Designing a nanobody against 5-carboxymethyl-2-hydroxymuconate isomerase

An arginine stands out at this site, a positive charge on a loop beside helical surfaces rich in acidic and small residues. It belongs to the target, 5-carboxymethyl-2-hydroxymuconate isomerase from Alphaproteobacteria, and the sequence used may be a single domain of that enzyme. All structures and effects described here are computed at the binding interface, not measured.

The target sequence is: MPNVTIYAPESLLAQPDETYETFLGTCNALCVDLIRAEPDKVHVIFVATGRHAIGRPGYIEVKLRAGGHRTRELMGEFMDKLDAAFRTAFGADVRIRCFAYEGEHIFARN

The starting binder, a 112-residue nanobody, is: EVQLVESGGGLVQAGGSLRLSCVASGITIGGSLLAWYRQPPGNERDWVATIYGKGEVYADSVKGRFTVSRDNAKNTLYLQMNSLEPEDTATYYCWDNRNSIWGQGTLVTVSS

The predicted pose of the binder on its target:
Amino acid sequence: MPNVTIYAPESLLAQPDETYETFLGTCNALCVDLIRAEPDKVHVIFVATGRHAIGRPGYIEVKLRAGGHRTRELMGEFMDKLDAAFRTAFGADVRIRCFAYEGEHIFARN
Amino acid sequence: EVQLVESGGGLVQAGGSLRLSCVASGITIGGSLLAWYRQPPGNERDWVATIYGKGEVYADSVKGRFTVSRDNAKNTLYLQMNSLEPEDTATYYCWDNRNSIWGQGTLVTVSS
Repeated sequence: MPNVTIYAPESLLAQPDETYETFLGTCNALCVDLIRAEPDKVHVIFVATGRHAIGRPGYIEVKLRAGGHRTRELMGEFMDKLDAAFRTAFGADVRIRCFAYEGEHIFARN
Repeated sequence: EVQLVESGGGLVQAGGSLRLSCVASGITIGGSLLAWYRQPPGNERDWVATIYGKGEVYADSVKGRFTVSRDNAKNTLYLQMNSLEPEDTATYYCWDNRNSIWGQGTLVTVSS
């Protein structure tokens, strides 16, 4: 963790490779610099959705380990910057939800 | 064997420039997310810059002064460091995301 999953319709995801390269670089930098993730623990993927949905066009779900430095204020800044990056890359509104889990409640295999 | 080997570190006067290199062997670096990190003496390792395809992202502290680039023909990642400041003093490491490997580091010392 962090695991960052970006859901958006295929029509919205029809962007040049350079747009994805910039967005993914920004996501990675936010994870390692702002929320201090270990580089090898960052996972960022896109999932194409169907064109029929309710709500904002984009949805970003972040699952991460809770930590003292990952305060409400810091996570707010993280989400604000992620929102700005998504709007820059894809030109659309996005809903963002971050779920922080205590380490004892995370079961993982790599 | 996959290896990353940094070079180009040294002692430089404040305001000066250095170019760091990270040569990869056993893999090609094309298509990978690559990054530079630095560890100041007695401090934690900090992210400096990332390159992925044509996308480049920089830490605020180095933006406008440092440029990350790569030469796929030479299988080499670069960090051009201009307008160096004493707080840039650190051991600089390259990171390859695809293989989850670090280089051994190259020391940069910036004197006032």

Numbering runs sequentially along each chain, without an antibody scheme. The arginine is target Arg36, which forms salt bridges with binder Glu44 and Asp46 and a backbone hydrogen bond with binder Arg45. Nearby, the binder's framework aromatics cover a patch running from target Ala29 to Asp40, while its CDR2 loop lies along the helix from Glu18 to Gly25. Each variant makes one substitution in the best design so far.

We begin with L33F, in CDR1, where the leucine rests against target Asn28. The resulting nanobody is predicted to be a far looser binder than the starting design. It has no reliable placement on the target, perhaps because a rigid ring cannot fit where leucine does.

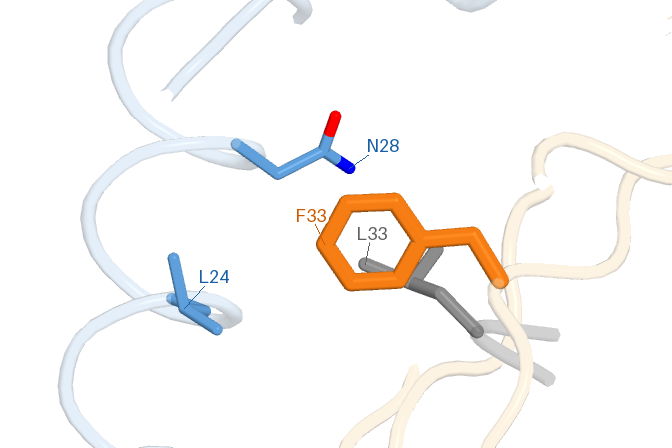
L33F is shown near target Leu24 and Asn28, with the old side chain gray, the new one orange and target residues blue. These views use one predicted model apiece and draw its polar contacts as dashes; the text counts only contacts that most of the models share.

S100R replaces a CDR3 serine that only grazes target Asp40. Given this substitution, the binder will likely bind much worse. No dependable pose emerges. Arginine beside aspartate looks attractive, but a salt bridge needs suitable geometry, which this position may not offer.

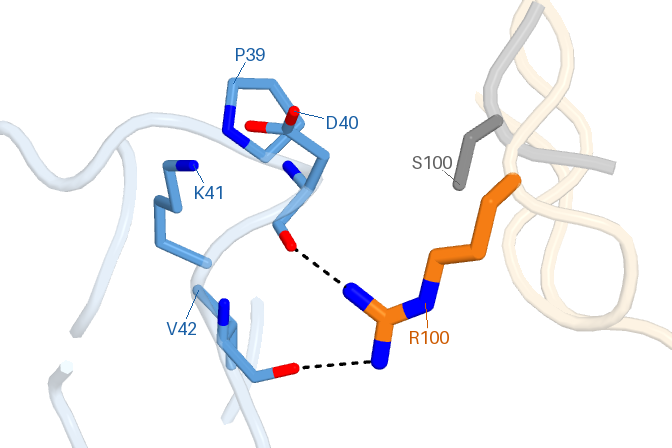
S100R is shown with target Pro39, Asp40, Lys41 and Val42.

Y52F removes the hydroxyl from a CDR2 tyrosine lying against target Glu21 and Leu24. Set against the starting design, its predicted binding is far superior, and it becomes the best design so far. Phenylalanine keeps the same partners, so the contacts do not explain the gain. Possibly the hydroxyl was losing contact with water without earning a hydrogen bond in return.

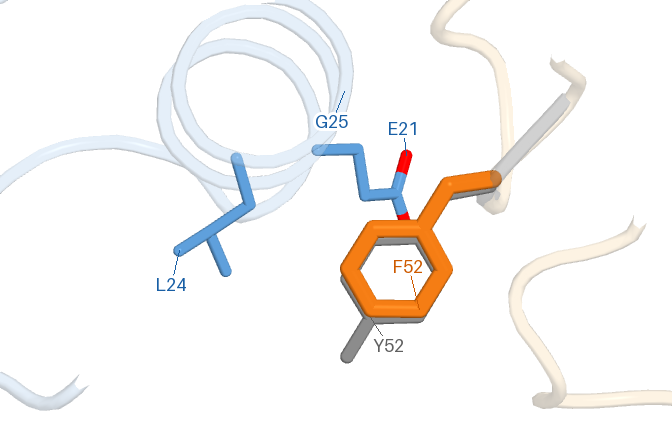
Y52F is shown with target Glu21, Leu24 and Gly25.

With Phe52 carried forward, G53E changes the neighboring glycine, which brushes target Glu21. With glutamate in place, predicted binding falls steeply. The complex is too uncertain to inspect, but like charges may repel, or the loop may need glycine's backbone freedom.

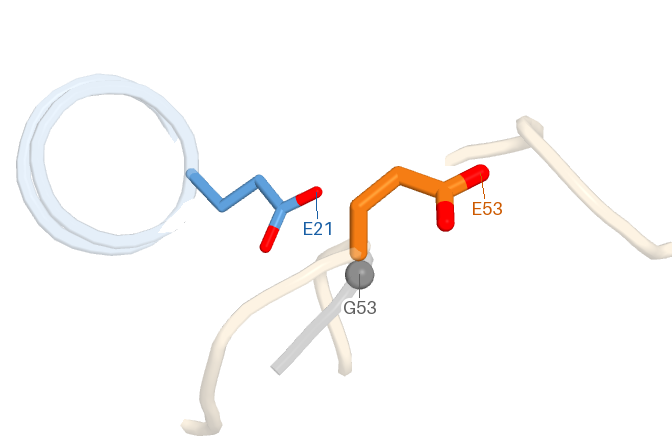
G53E is laid onto the earlier design's pose beside target Glu21.

T50R alters a CDR2 threonine in marginal contact with target Asn28. Modelled engagement of the target wanes sharply, and no convincing arrangement is found. A long, charged side chain probably lacks room so near the helix.

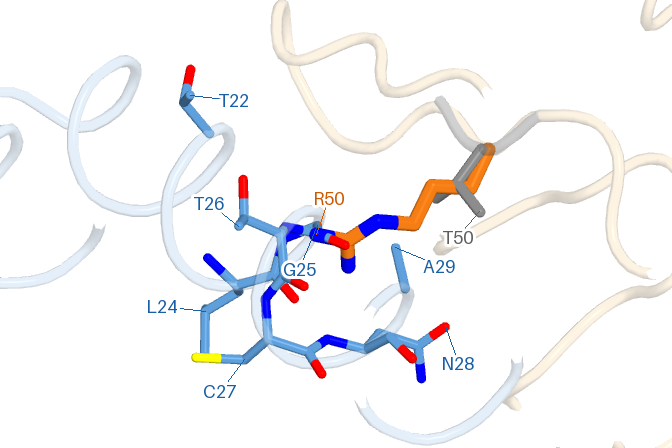
T50R is laid onto the earlier pose, with target residues including Gly25, Asn28 and Ala29.

L33D puts a carboxylate where the binder's leucine meets target Asn28. The result is expected to be a much looser binder than the best design so far. Its position on the target is unresolved. Aspartate could in principle hydrogen-bond to asparagine, but it sacrifices leucine's shape and nonpolar surface, which may matter more.

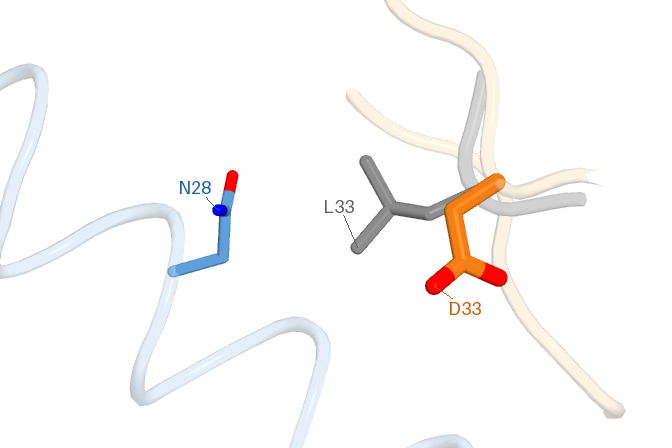
L33D is laid onto the earlier pose beside target Asn28.

V57I lengthens a CDR2 valine that, in the current design, sits against target Gly25 and Ala29. The binder will likely bind far worse with it, and the modelled complex is unreliable. Such small target residues let a partner come close to the helix, so an extra methyl on a side chain branched next to the backbone may have nowhere to go.

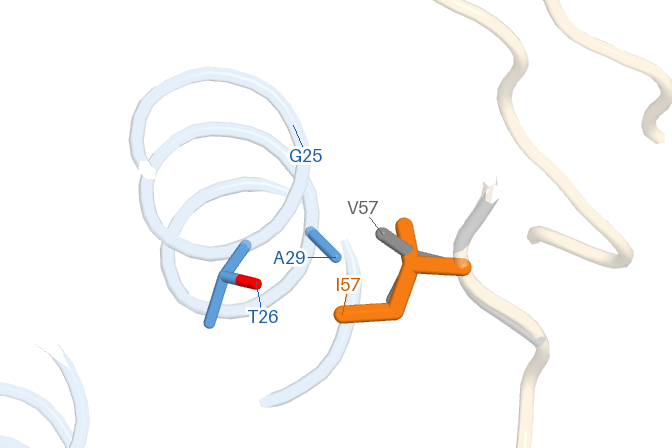
V57I is laid onto the earlier pose near target Gly25, Thr26 and Ala29.

N97R changes a CDR3 asparagine that only skims target Pro39. Compared with the best design so far, its computed binding is greatly inferior. The arginine hydrogen-bonds to target Asn28 and leans on Val32 and Pro39, but the nanobody sits in a different pose. These new contacts may come at the expense of the original fit.

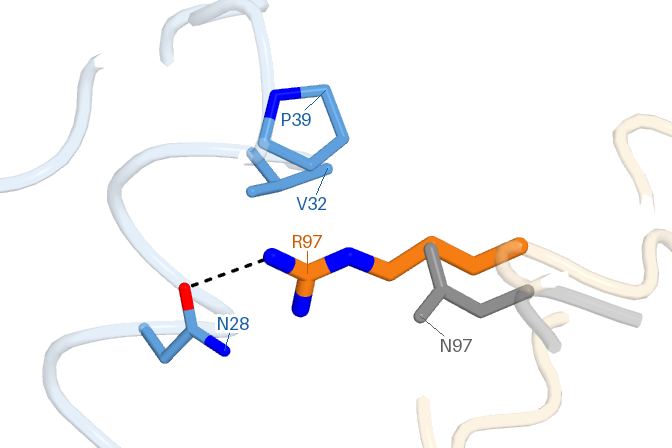
N97R is shown with target Asn28, Val32 and Pro39, the old binder laid onto the new pose.

L33I swaps the leucine against target Asn28 for its isomer. With isoleucine in place, predicted binding drops a long way, and no trustworthy pose remains. The two residues are alike in size and greasiness, so the position of the branch is the likely issue.

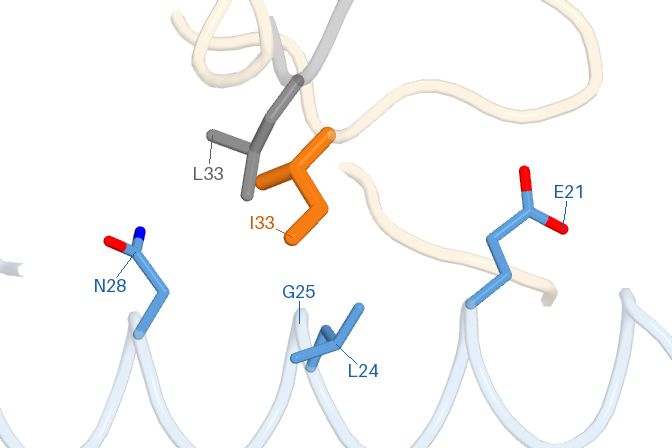
L33I is shown with target Glu21, Leu24, Gly25 and Asn28.

W95F shrinks the CDR3 tryptophan that covers target Pro39 and Asp40. Engagement is predicted to weaken greatly, with the binder's placement left in doubt. Proline nestles well against broad aromatic faces, and the smaller ring may cover too little of it.

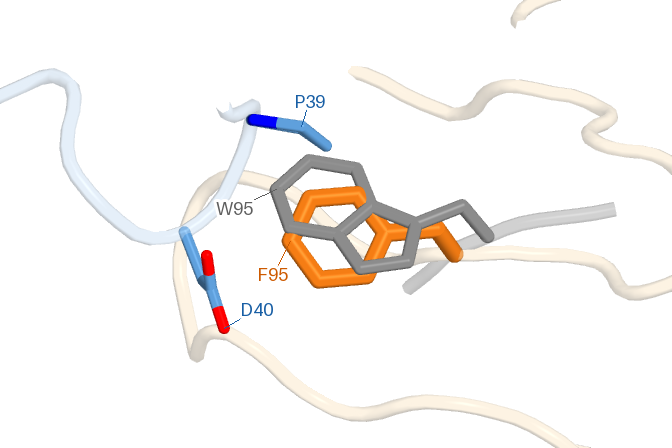
W95F is shown with target Pro39 and Asp40.

F52R trades the binder's ring against target Glu21 and Leu24 for a positive charge. This is predicted to give a far looser binder than the best design so far. No credible complex supports a salt bridge to Glu21, and arginine is probably a poor partner for Leu24.

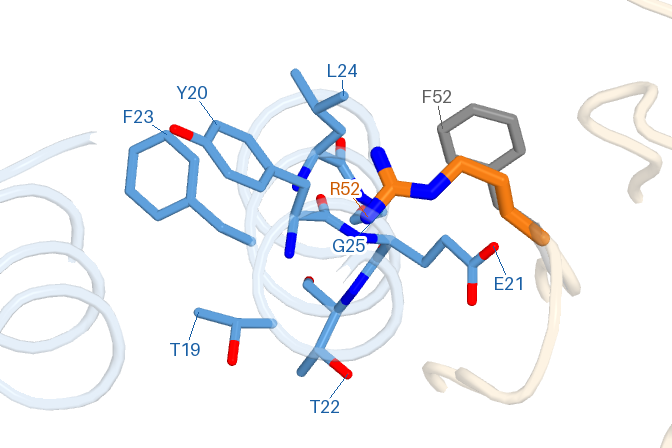
F52R is laid onto the earlier pose beside the target stretch from Thr19 to Gly25.

F52S puts a small polar residue in place of that same ring over Glu21 and Leu24. Given serine, the nanobody will likely bind much worse. Its pose is again uncertain. Together, the variants at this position suggest a need for a large ring, preferably without a polar tip.

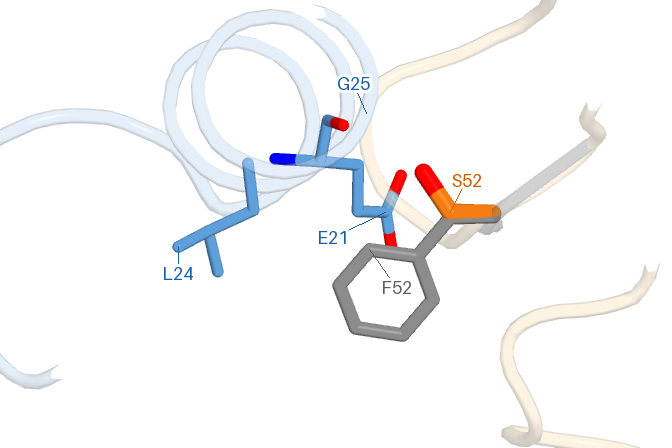
F52S is laid onto the earlier pose near target Glu21, Leu24 and Gly25.

L33V shortens the binder's leucine at target Asn28. Against the best design so far, its predicted binding is far inferior, and it has no settled pose. Since larger, smaller, charged and isomeric replacements all fare badly, leucine's particular shape seems to count, whether for the contact or for supporting the binder's own structure.

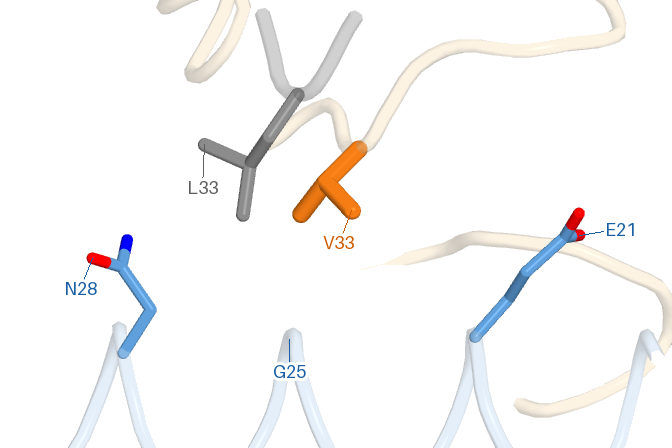
L33V is shown with target Glu21, Gly25 and Asn28.

G55A adds a methyl to a CDR2 glycine at the fringe of target Glu21 and Thr22. With alanine in place, predicted binding rises, and this becomes the best design so far. Ala55 now sits snugly against both residues. Elsewhere, binder Lys54 gains a salt bridge to target Glu18, and binder Tyr37 reaches target Val32. The methyl may fill a small gap and steady the loop.

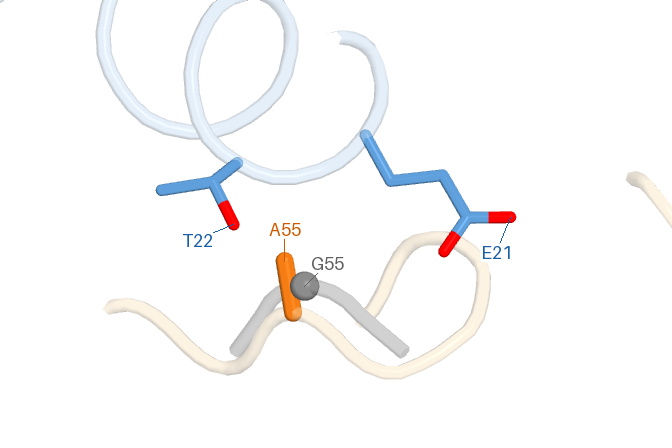
G55A is shown with target Glu21 and Thr22.

Starting from the design with Phe52 and Ala55, A55K replaces the methyl against target Glu21 and Thr22 with a long, charged chain. Computed engagement fades markedly, and the binder cannot be placed with confidence. Despite the nearby acid, the space seems to suit only something small.

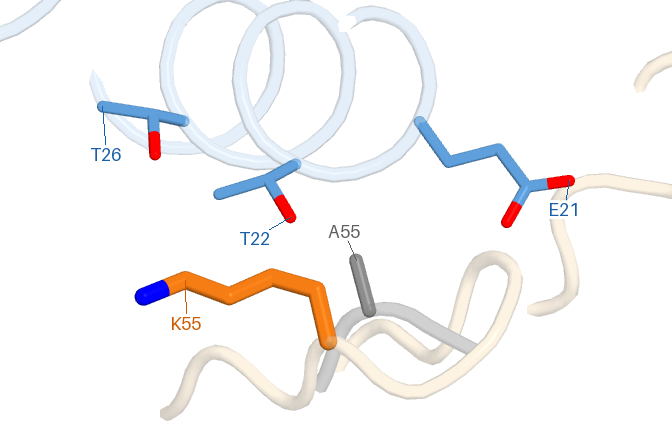
A55K is shown with target Glu21, Thr22 and Thr26.

V57L changes the binder's valine that now rests on target Gly25. The result is predicted to be about as tight a binder as the best design so far, so valine stays. Leucine contacts target Gly25 and Thr26, while the salt bridge from binder Lys54 to target Glu18 is lost, and these changes may offset each other. Leucine branches farther from the backbone than isoleucine, which could explain why it is tolerated, although the isoleucine variant also lacked Ala55.

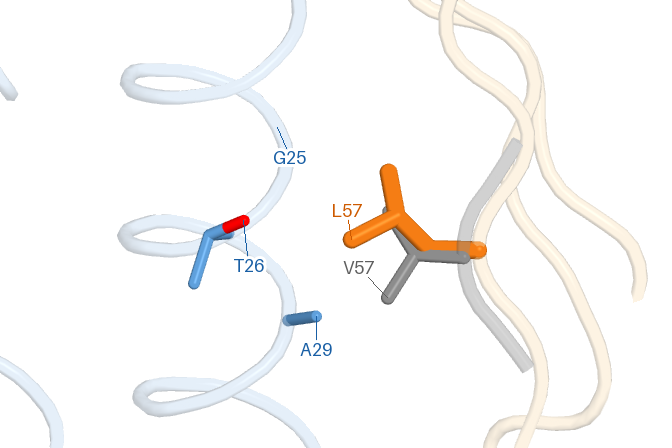
V57L is shown with target Gly25, Thr26 and Ala29.

The best design overall carries Y52F and G55A, has a confidently modelled interface, and is predicted to bind far better than the start.

Its sequence is: EVQLVESGGGLVQAGGSLRLSCVASGITIGGSLLAWYRQPPGNERDWVATIFGKAEVYADSVKGRFTVSRDNAKNTLYLQMNSLEPEDTATYYCWDNRNSIWGQGTLVTVSS

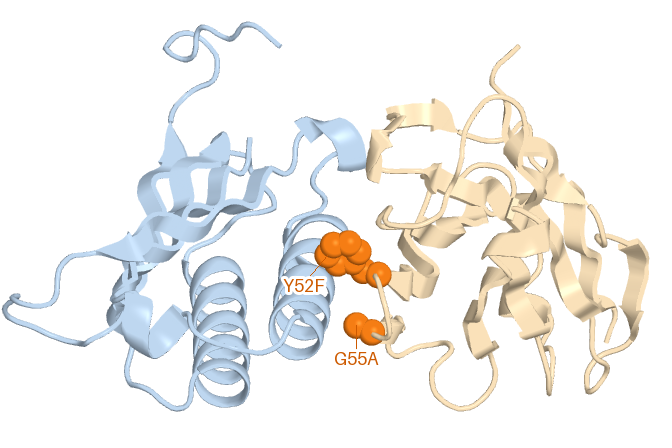
The final complex shows the target in pale blue and the binder in pale orange, with the side chains changed by Y52F and G55A as orange spheres.

For this target, the predictions favor a close fit along the helix. On the binder, that means phenylalanine at 52 against target Glu21 and Leu24, alanine at 55 against Glu21 and Thr22, valine or leucine at 57 over Gly25, and leucine at 33 against Asn28. They also favor tryptophan at 95 over target Pro39 and Asp40.

Other binder residues hold the interface in the model, though none was varied. Glu44, Arg45 and Asp46 grip target Arg36, and Lys54 pairs with target Glu18. Trp47 covers target Ala29, Val32 and Asp33, while Tyr37 and Trp102 flank target Pro39.

The predictions argue against shrinking the rings at 52 and 95, replacing Leu33, or putting isoleucine at 57. They also disfavor every added charge tried, even beside an opposite charge on the target. Here, small adjustments to nonpolar fit look more promising than reaching for new salt bridges.